# Minibinder substitutions against a fluoroacetyl-CoA thioesterase

Target, fluoroacetyl-CoA thioesterase from the PVC group (possibly a single domain): MKSAPKIGLEHRRTFTVEQRHLIVFSDDQMPAVLSTPNLILEMEITAREALEPFLDDHERSVGVSLDIAHSAPSLLGFAVTCRARVLGVEGDVVNFQIEASDEIELLSRGHHRRRVVDTARLRRRIEKKQAKRGG

Starting binder, 79 residues: DEDEEEEKEIALEILRELLEEFRESEYSESSKESLIRNIKNLVKYLREEFGIEVEVVFEPYRNSDGEPEPAEFKLRVVQ

The predicted pose of the binder on its target:
Amino acid sequence: MKSAPKIGLEHRRTFTVEQRHLIVFSDDQMPAVLSTPNLILEMEITAREALEPFLDDHERSVGVSLDIAHSAPSLLGFAVTCRARVLGVEGDVVNFQIEASDEIELLSRGHHRRRVVDTARLRRRIEKKQAKRGG
Amino acid sequence: DEDEEEEKEIALEILRELLEEFRESEYSESSKESLIRNIKNLVKYLREEFGIEVEVVFEPYRNSDGEPEPAEFKLRVVQ
């Protein structure tokens, strides 16, 4: 990393719930709601963006773990704000607190870890794995 | 120096928040592992960057009426 992010560094990202984010229940009487997988994706992107200013040109971050609770629904057209806050740095791993809220209430809270990786090293790892497949 | 004091206070406040979250998450094992990791890292950070030792203490508490209340976390700065 060019520099280490400070504890308490916070990044926010807002998205609008769109059709592609929804899960539809089999009961036609229920409105479609923001799916857990899409909410998690948006929270992960928020943490990834928080780190980008601290990475060298040959570095990227990859997710290591996610531990969240999705406690409330959100709906088509709602604005959802994701927040990522740095809790600490352990070598090449950054620990985050992550949250998401819509206009009404907290939707999700949890923890996320990201590893900073060298792109040349990762590419070499991937090439070796591809070779083992035979292709 | 003012920036250093602010950094210390932010870390202490986050540590308090994580300890409270740990109490609230007594029903989730995966959340406890993440919280313990981050609590330990903050204690180490405070020691290494600011030279302060922090002790996490669970204290049973009774209110002024003598009725039991949930245990509360207490941080003690050790010189």
């Amino acid at each position: 990393m060019k520099s280490a992010p400070k504890i308490g560094l916070e990044h926010r990202r807002t998205f609008t719930v769109e059709q592609r984010h929804l899960i539809v229940f089999s009961d036609d009487q229920m409105p479609a709601v923001l799916s857990t997988p899409n909410l998690i994706l948006e929270m992960e992107i928020t943490a990834r963006e928080a780190l980008e200013p601290f990475l060298d040109d040959h570095e990227r971050s990859v997710g290591v773990s996610l531990d969240i609770a999705h406690s409330a629904p959100s709906l088509l057209g709602f604005a959802v704000t994701c927040r990522a806050r740095v809790l600490g740095v352990e070598g090449d791993v950054v620990n985050f607190q992550i949250e998401a809220s819509d206009e009404i209430e907290l939707l999700s809270r949890g923890h996320h870890r990201r590893r900073v990786v060298d792109t040349a090293r990762l590419r070499r790892r991937i090439e070796k794995k591809q070779a083992k497949r035979g292709g | 120096d003012e920036d250093e004091e602010e950094e210390k206070e932010i870390a202490l406040e986050i540590l308090r928040e994580l300890l409270e979250e740990f109490r609230e998450s007594e029903y989730s094992e995966s959340s406890k592992e993440s919280l313990i990791r981050n609590i330990k890292n903050l204690v180490k950070y405070l020691r290494e960057e600011f030279g302060i030792e922090v002790e996490v203490v669970f204290e049973p508490y009774r209110n002024s009426d003598g009725e039991p209340e949930p245990a509360e976390f207490k941080l003690r700065v050790v010189q």

The site is mostly strand surface, where the target's H111 and L87 lie among polar residues such as D67, R85, E90, N95 and R113. An adjoining target loop supplies K6 and I7. The binder meets this surface with helices 1 and 2.

All structures and changes in binding described here are predicted rather than measured. Each mutant is built on and compared with the template, the best design so far. Residues belong to the binder unless marked as the target's.

## S31K/Y45L

As a variant of the template, S31K/Y45L is a weaker predicted binder. Both helix 2 positions keep their contacts: the backbone of 31 hydrogen-bonds to target D67, and 45 packs against target I7. Lysine forms no salt bridge, while S34 shifts its hydrogen bond from target D67 to H111. The cause of the loss is unclear.

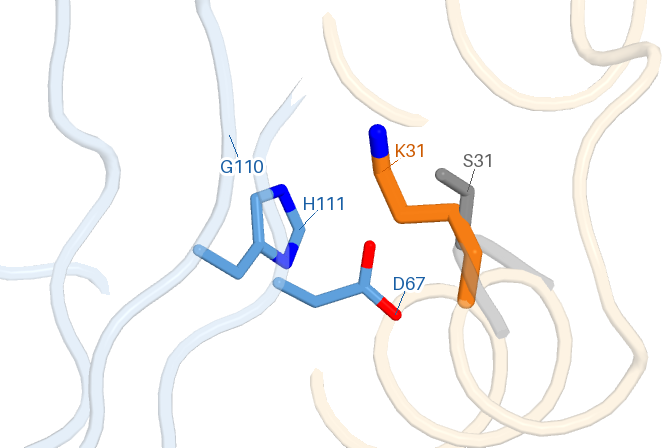
S31K beside target D67, G110 and H111, with the old side chain gray, the new one orange and target residues blue. In every panel, a dashed line is a polar contact in that particular model; the text goes by what most predictions agree on, which may be fewer bonds.

## E21Q/L35V/R37G

With E21Q/L35V/R37G, predicted binding comes out weaker, and no reliable complex emerges. In the template, E21 (helix 1) hydrogen-bonds to target H111, L35 (helix 2) packs against it, and R37 (helix 2) lies against target R113. Lost charge, reduced bulk or a helix-loosening glycine could each contribute.

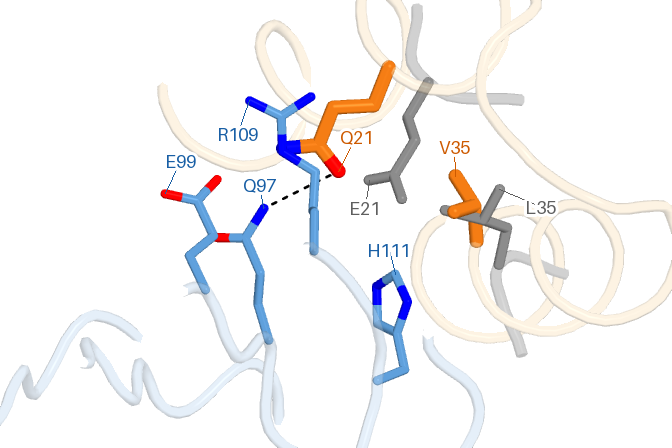
E21Q and L35V with target Q97, E99, R109 and H111.

## Y27F

The binder with Y27F should bind about as avidly as the template. Neither ring at this loop position makes a steady target contact here, so the hydroxyl seems dispensable. Tyrosine stays.

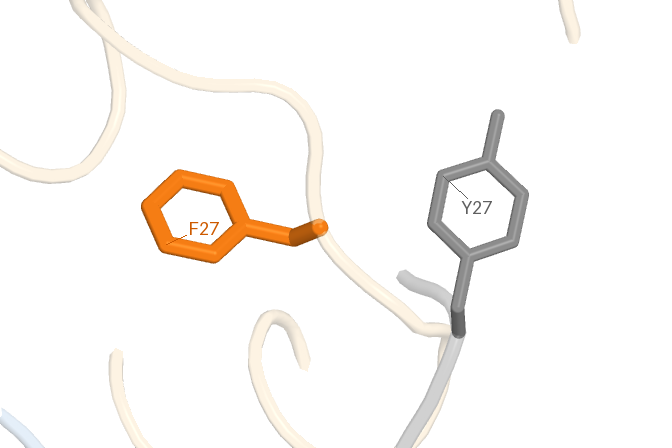
Y27F with the old binder overlaid on the new pose and no target residue close enough to draw.

## L19A/S31L

With L19A/S31L, the binder is predicted to grip the target better. Position 19 in helix 1 has no steady contact either way. Position 31 trades its backbone hydrogen bond for leucine packing against target D67, I68 and G110. E21 also reaches target Q97 and R109, while N38 loses its bond to target N95. The added nonpolar coverage is the likely benefit, though neither substitution is tested alone. Both enter the template.

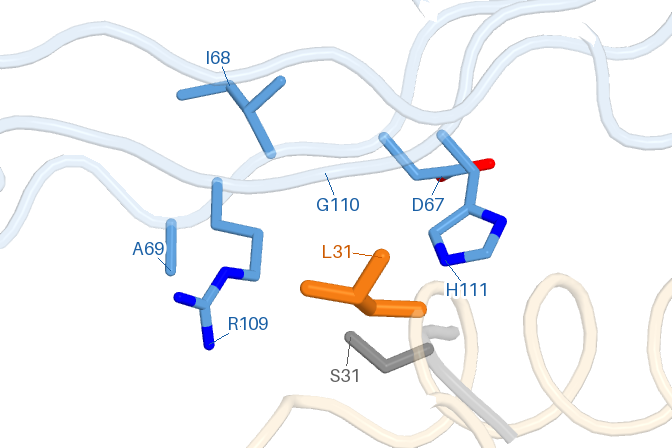
S31L among target D67, I68, A69, R109, G110 and H111.

## L31R/S34Y

Where L31R/S34Y is made, predicted affinity slips. Arginine forms a salt bridge with target D67 but leaves target I68 and G110. Further along helix 2, tyrosine gives up serine's hydrogen bond to target D67 and lies across target N95, H111 and R113. The new contacts apparently do not repay those lost.

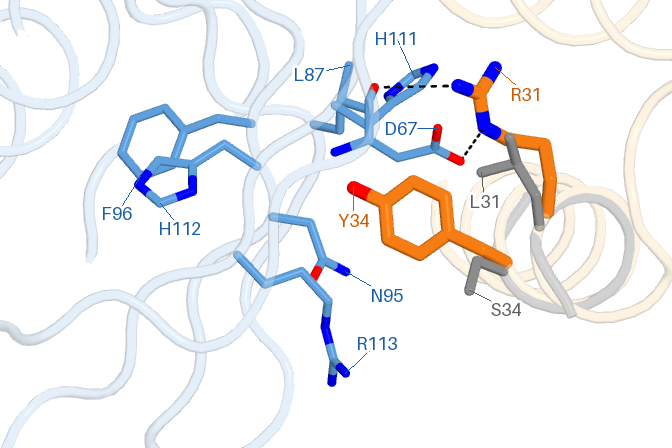
L31R and S34Y near target D67, N95, H111 and R113, with the old binder overlaid on the new pose.

## E17R/L35F/N38Y

The binder bearing E17R/L35F/N38Y is expected to stick far worse than the template, and cannot be placed with confidence. Arginine puts a like charge where E17 (helix 1) pairs with target R85. The aromatic rings may also crowd target H111, which L35 grazes and N38 (helix 2) hydrogen-bonds to.

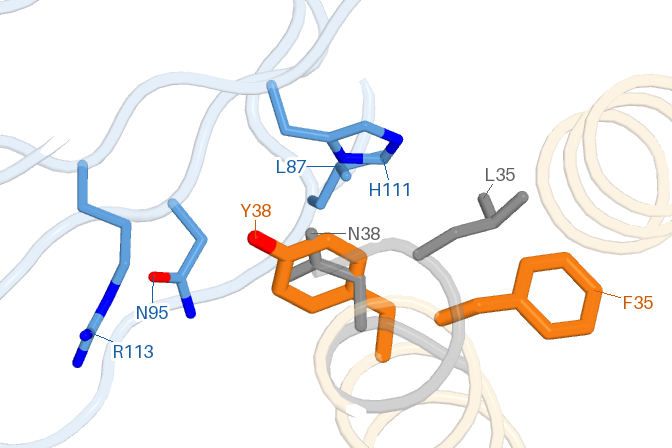
N38Y and L35F with target L87, N95, H111 and R113.

## L35I

As a variant of the template, L35I is a stronger predicted binder. Leucine only brushes target H111, whereas isoleucine packs against it. L31 and E21 also engage that histidine, and N38 regains its hydrogen bond to target N95. Since the two side chains are isomers, shape probably explains the gain. L35I is carried forward.

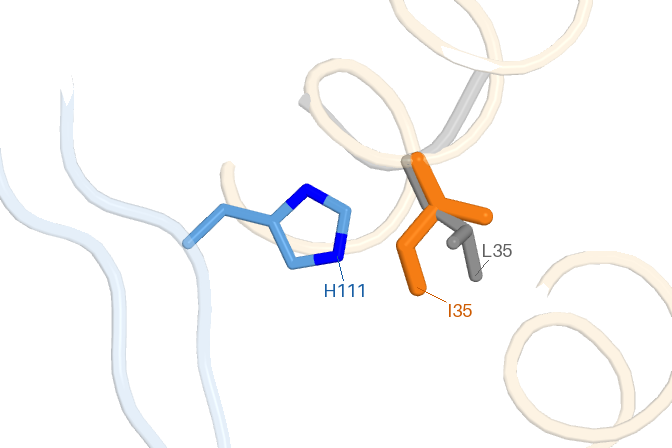
L35I beside target H111.

## R23E

With R23E, computed binding comes out about equal to the template's. Neither side chain at this helix 1 position touches the target steadily, which may explain why charge reversal is tolerated. R23 stays.

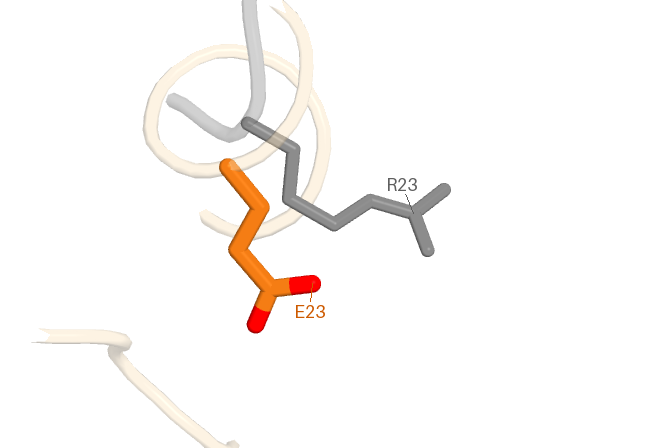
R23E, with no target residue close enough to draw.

## L18A/E21F

The binder with L18A/E21F should bind far less avidly than the template. Alanine removes the light helix 1 contact with target L87, Q97 and H111. Phenylalanine covers target R109, G110 and H111 but cannot keep glutamate's hydrogen bonds to target Q97 and H111. L31 also loses packing, so the ring may be intruding on its neighbour.

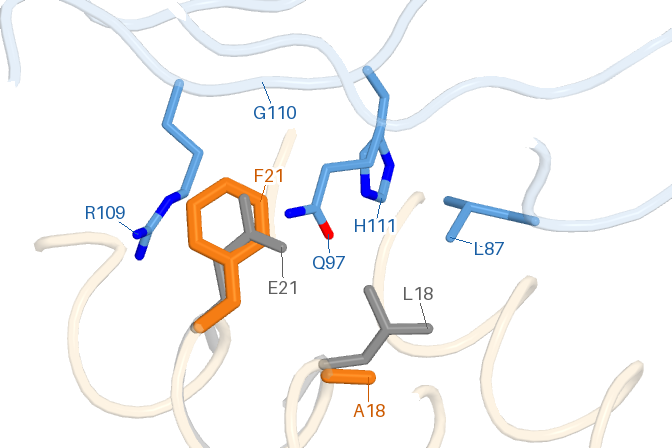
E21F and L18A with target L87, Q97, R109, G110 and H111.

## S30D/R37K

With S30D/R37K, the modelled grip is about the same. In helix 2, aspartate replaces a hydrogen bond to target D67 with an encounter between like charges. Lysine gains a salt bridge with target E90 while remaining near the positive target R113. The effects may cancel, and neither substitution is kept.

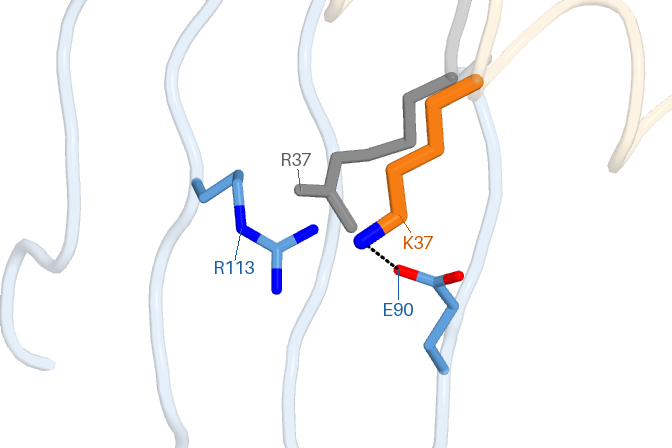
R37K with target E90 and R113.

## E17I

Where E17I is made, predicted affinity is essentially preserved. The salt bridge with target R85 gives way to glancing contact with target R85 and Q97. L18 settles against target L87, while N38 leaves target H111. The bridge appears replaceable, but the template keeps E17.

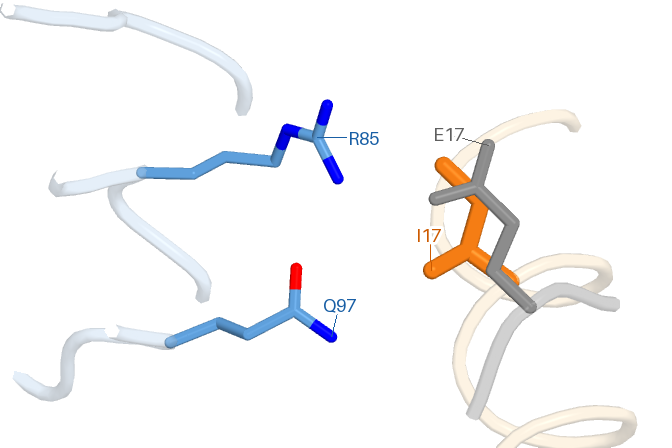
E17I near target R85 and Q97.

## S30H/I35H

The binder bearing S30H/I35H is predicted to stick far worse than the template. H30 merely skims target D67, losing serine's hydrogen bond. H35 still packs against target H111, but E21 and N38 lose contacts there. A polar ring may fit this spot less well than isoleucine.

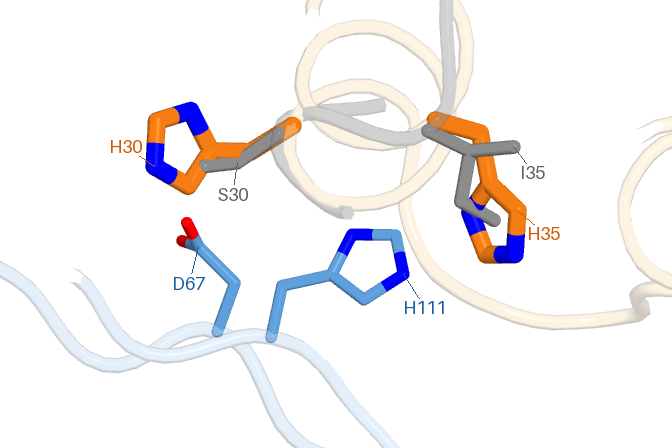
I35H and S30H with target D67 and H111.

## I10L/E21V/N38I

As a variant of the template, I10L/E21V/N38I is a much weaker predicted binder, with no dependable binding pose. I10 in helix 1 only grazes target I7 and G8. E21 and N38, however, hydrogen-bond to target Q97, N95 and H111. Aliphatic side chains cannot do that, which plausibly accounts for the loss.

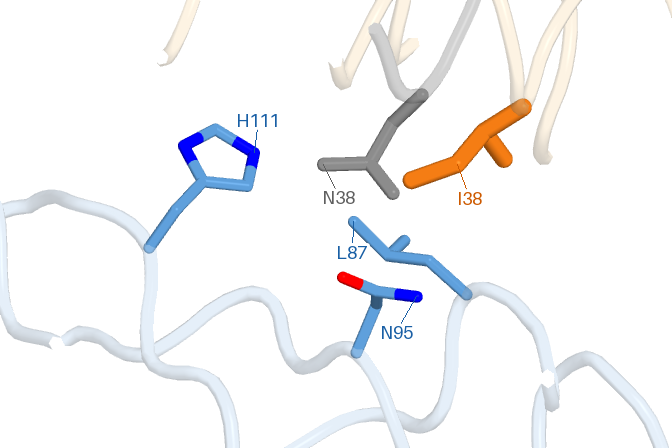
N38I with target L87, N95 and H111.

## L31V

With L31V, computed binding comes out weaker than for the template. Leucine spans target D67, I68, G110 and H111, whereas valine reaches only D67. This lone substitution suggests that position 31 needs reach as well as nonpolar character.

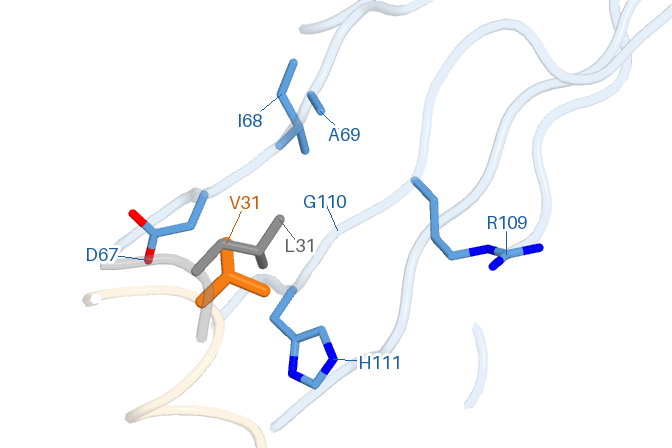
L31V among target D67, I68, A69, R109, G110 and H111.

## E7T/E17Y/L31R

The binder with E7T/E17Y/L31R should bind less avidly than the template. Helix 1 loses its salt bridges with target K6 and R85, although Y17 hydrogen-bonds to target Q97. R31 pairs with target D67 and bonds to the target backbone, but again abandons target I68 and G110. Lost leucine packing is a suspect common to both L31R mutants.

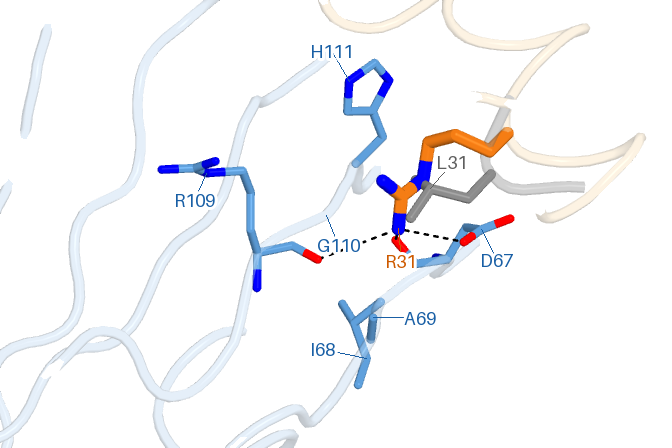
L31R among target D67, I68, A69, R109, G110 and H111.

## E7Y/E21Y/Y45I

With E7Y/E21Y/Y45I, the binder is expected to grip the target worse. Y7 replaces a salt bridge with packing on target K6 and I7, while I45 scarcely reaches target I7. Y21 rests against target R109 without glutamate's hydrogen bonds. As with F21, L31 loses target I68 and G110, hinting again at crowding.

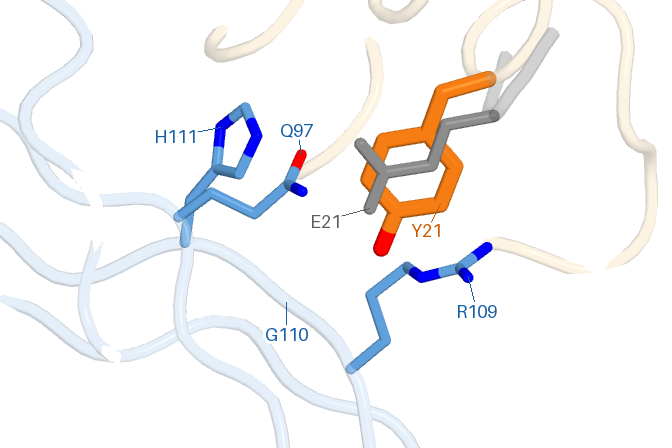
E21Y with target Q97, R109, G110 and H111.

## D1S/E21D/N41L

Where D1S/E21D/N41L is made, predicted affinity climbs. The N-terminal residue has no steady contact before or after. The shorter D21 exchanges hydrogen bonds to target Q97 and H111 for a salt bridge with target R109. In helix 2, L41 keeps asparagine's packing against target E90 without the hydrogen bond. The charge pair or leucine's helix preference may help, but their shares cannot be separated. All three are kept.

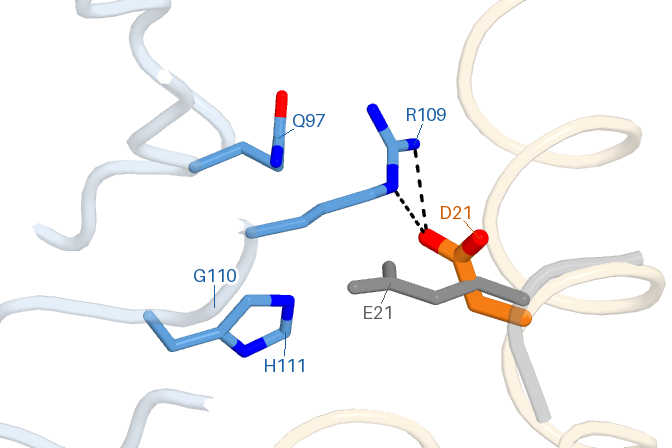
E21D with target Q97, R109, G110 and H111.

## The resulting design

The best design carries D1S/L19A/E21D/S31L/L35I/N41L. It has a confidently modelled interface and is predicted to bind far better than the starting binder.

Final sequence: SEDEEEEKEIALEILRELAEDFRESEYSESLKESIIRNIKLLVKYLREEFGIEVEVVFEPYRNSDGEPEPAEFKLRVVQ

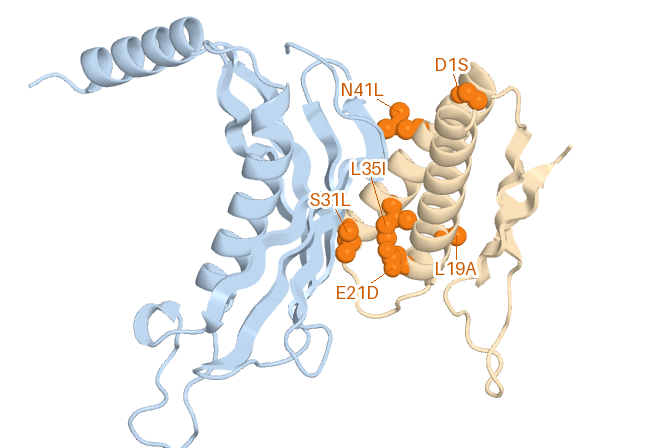
The final complex, with the target pale blue, the binder pale orange and side chains that differ from the start as orange spheres.

## What the target wants

The predictions favor medium-sized aliphatic side chains around target H111: leucine at 31, reaching target D67 and G110, and isoleucine at 35. These preferences have the clearest support, from single substitutions.

Around them, the favored designs keep an acid at 21, finally aspartate paired with target R109, serines at 30 and 34, and asparagine at 38 by target L87 and N95. L18 covers target L87, L41 meets target E90, and L42 and Y45 cover target I7. E7 and E17 pair with target K6 and R85, although E17 seems optional.

The predictions disfavor valine or a positive charge at 31, rings at 21 or 35, and loss of the acid at 21 or the asparagine at 38. Apart from L31V, these warnings come from combined substitutions and are less certain.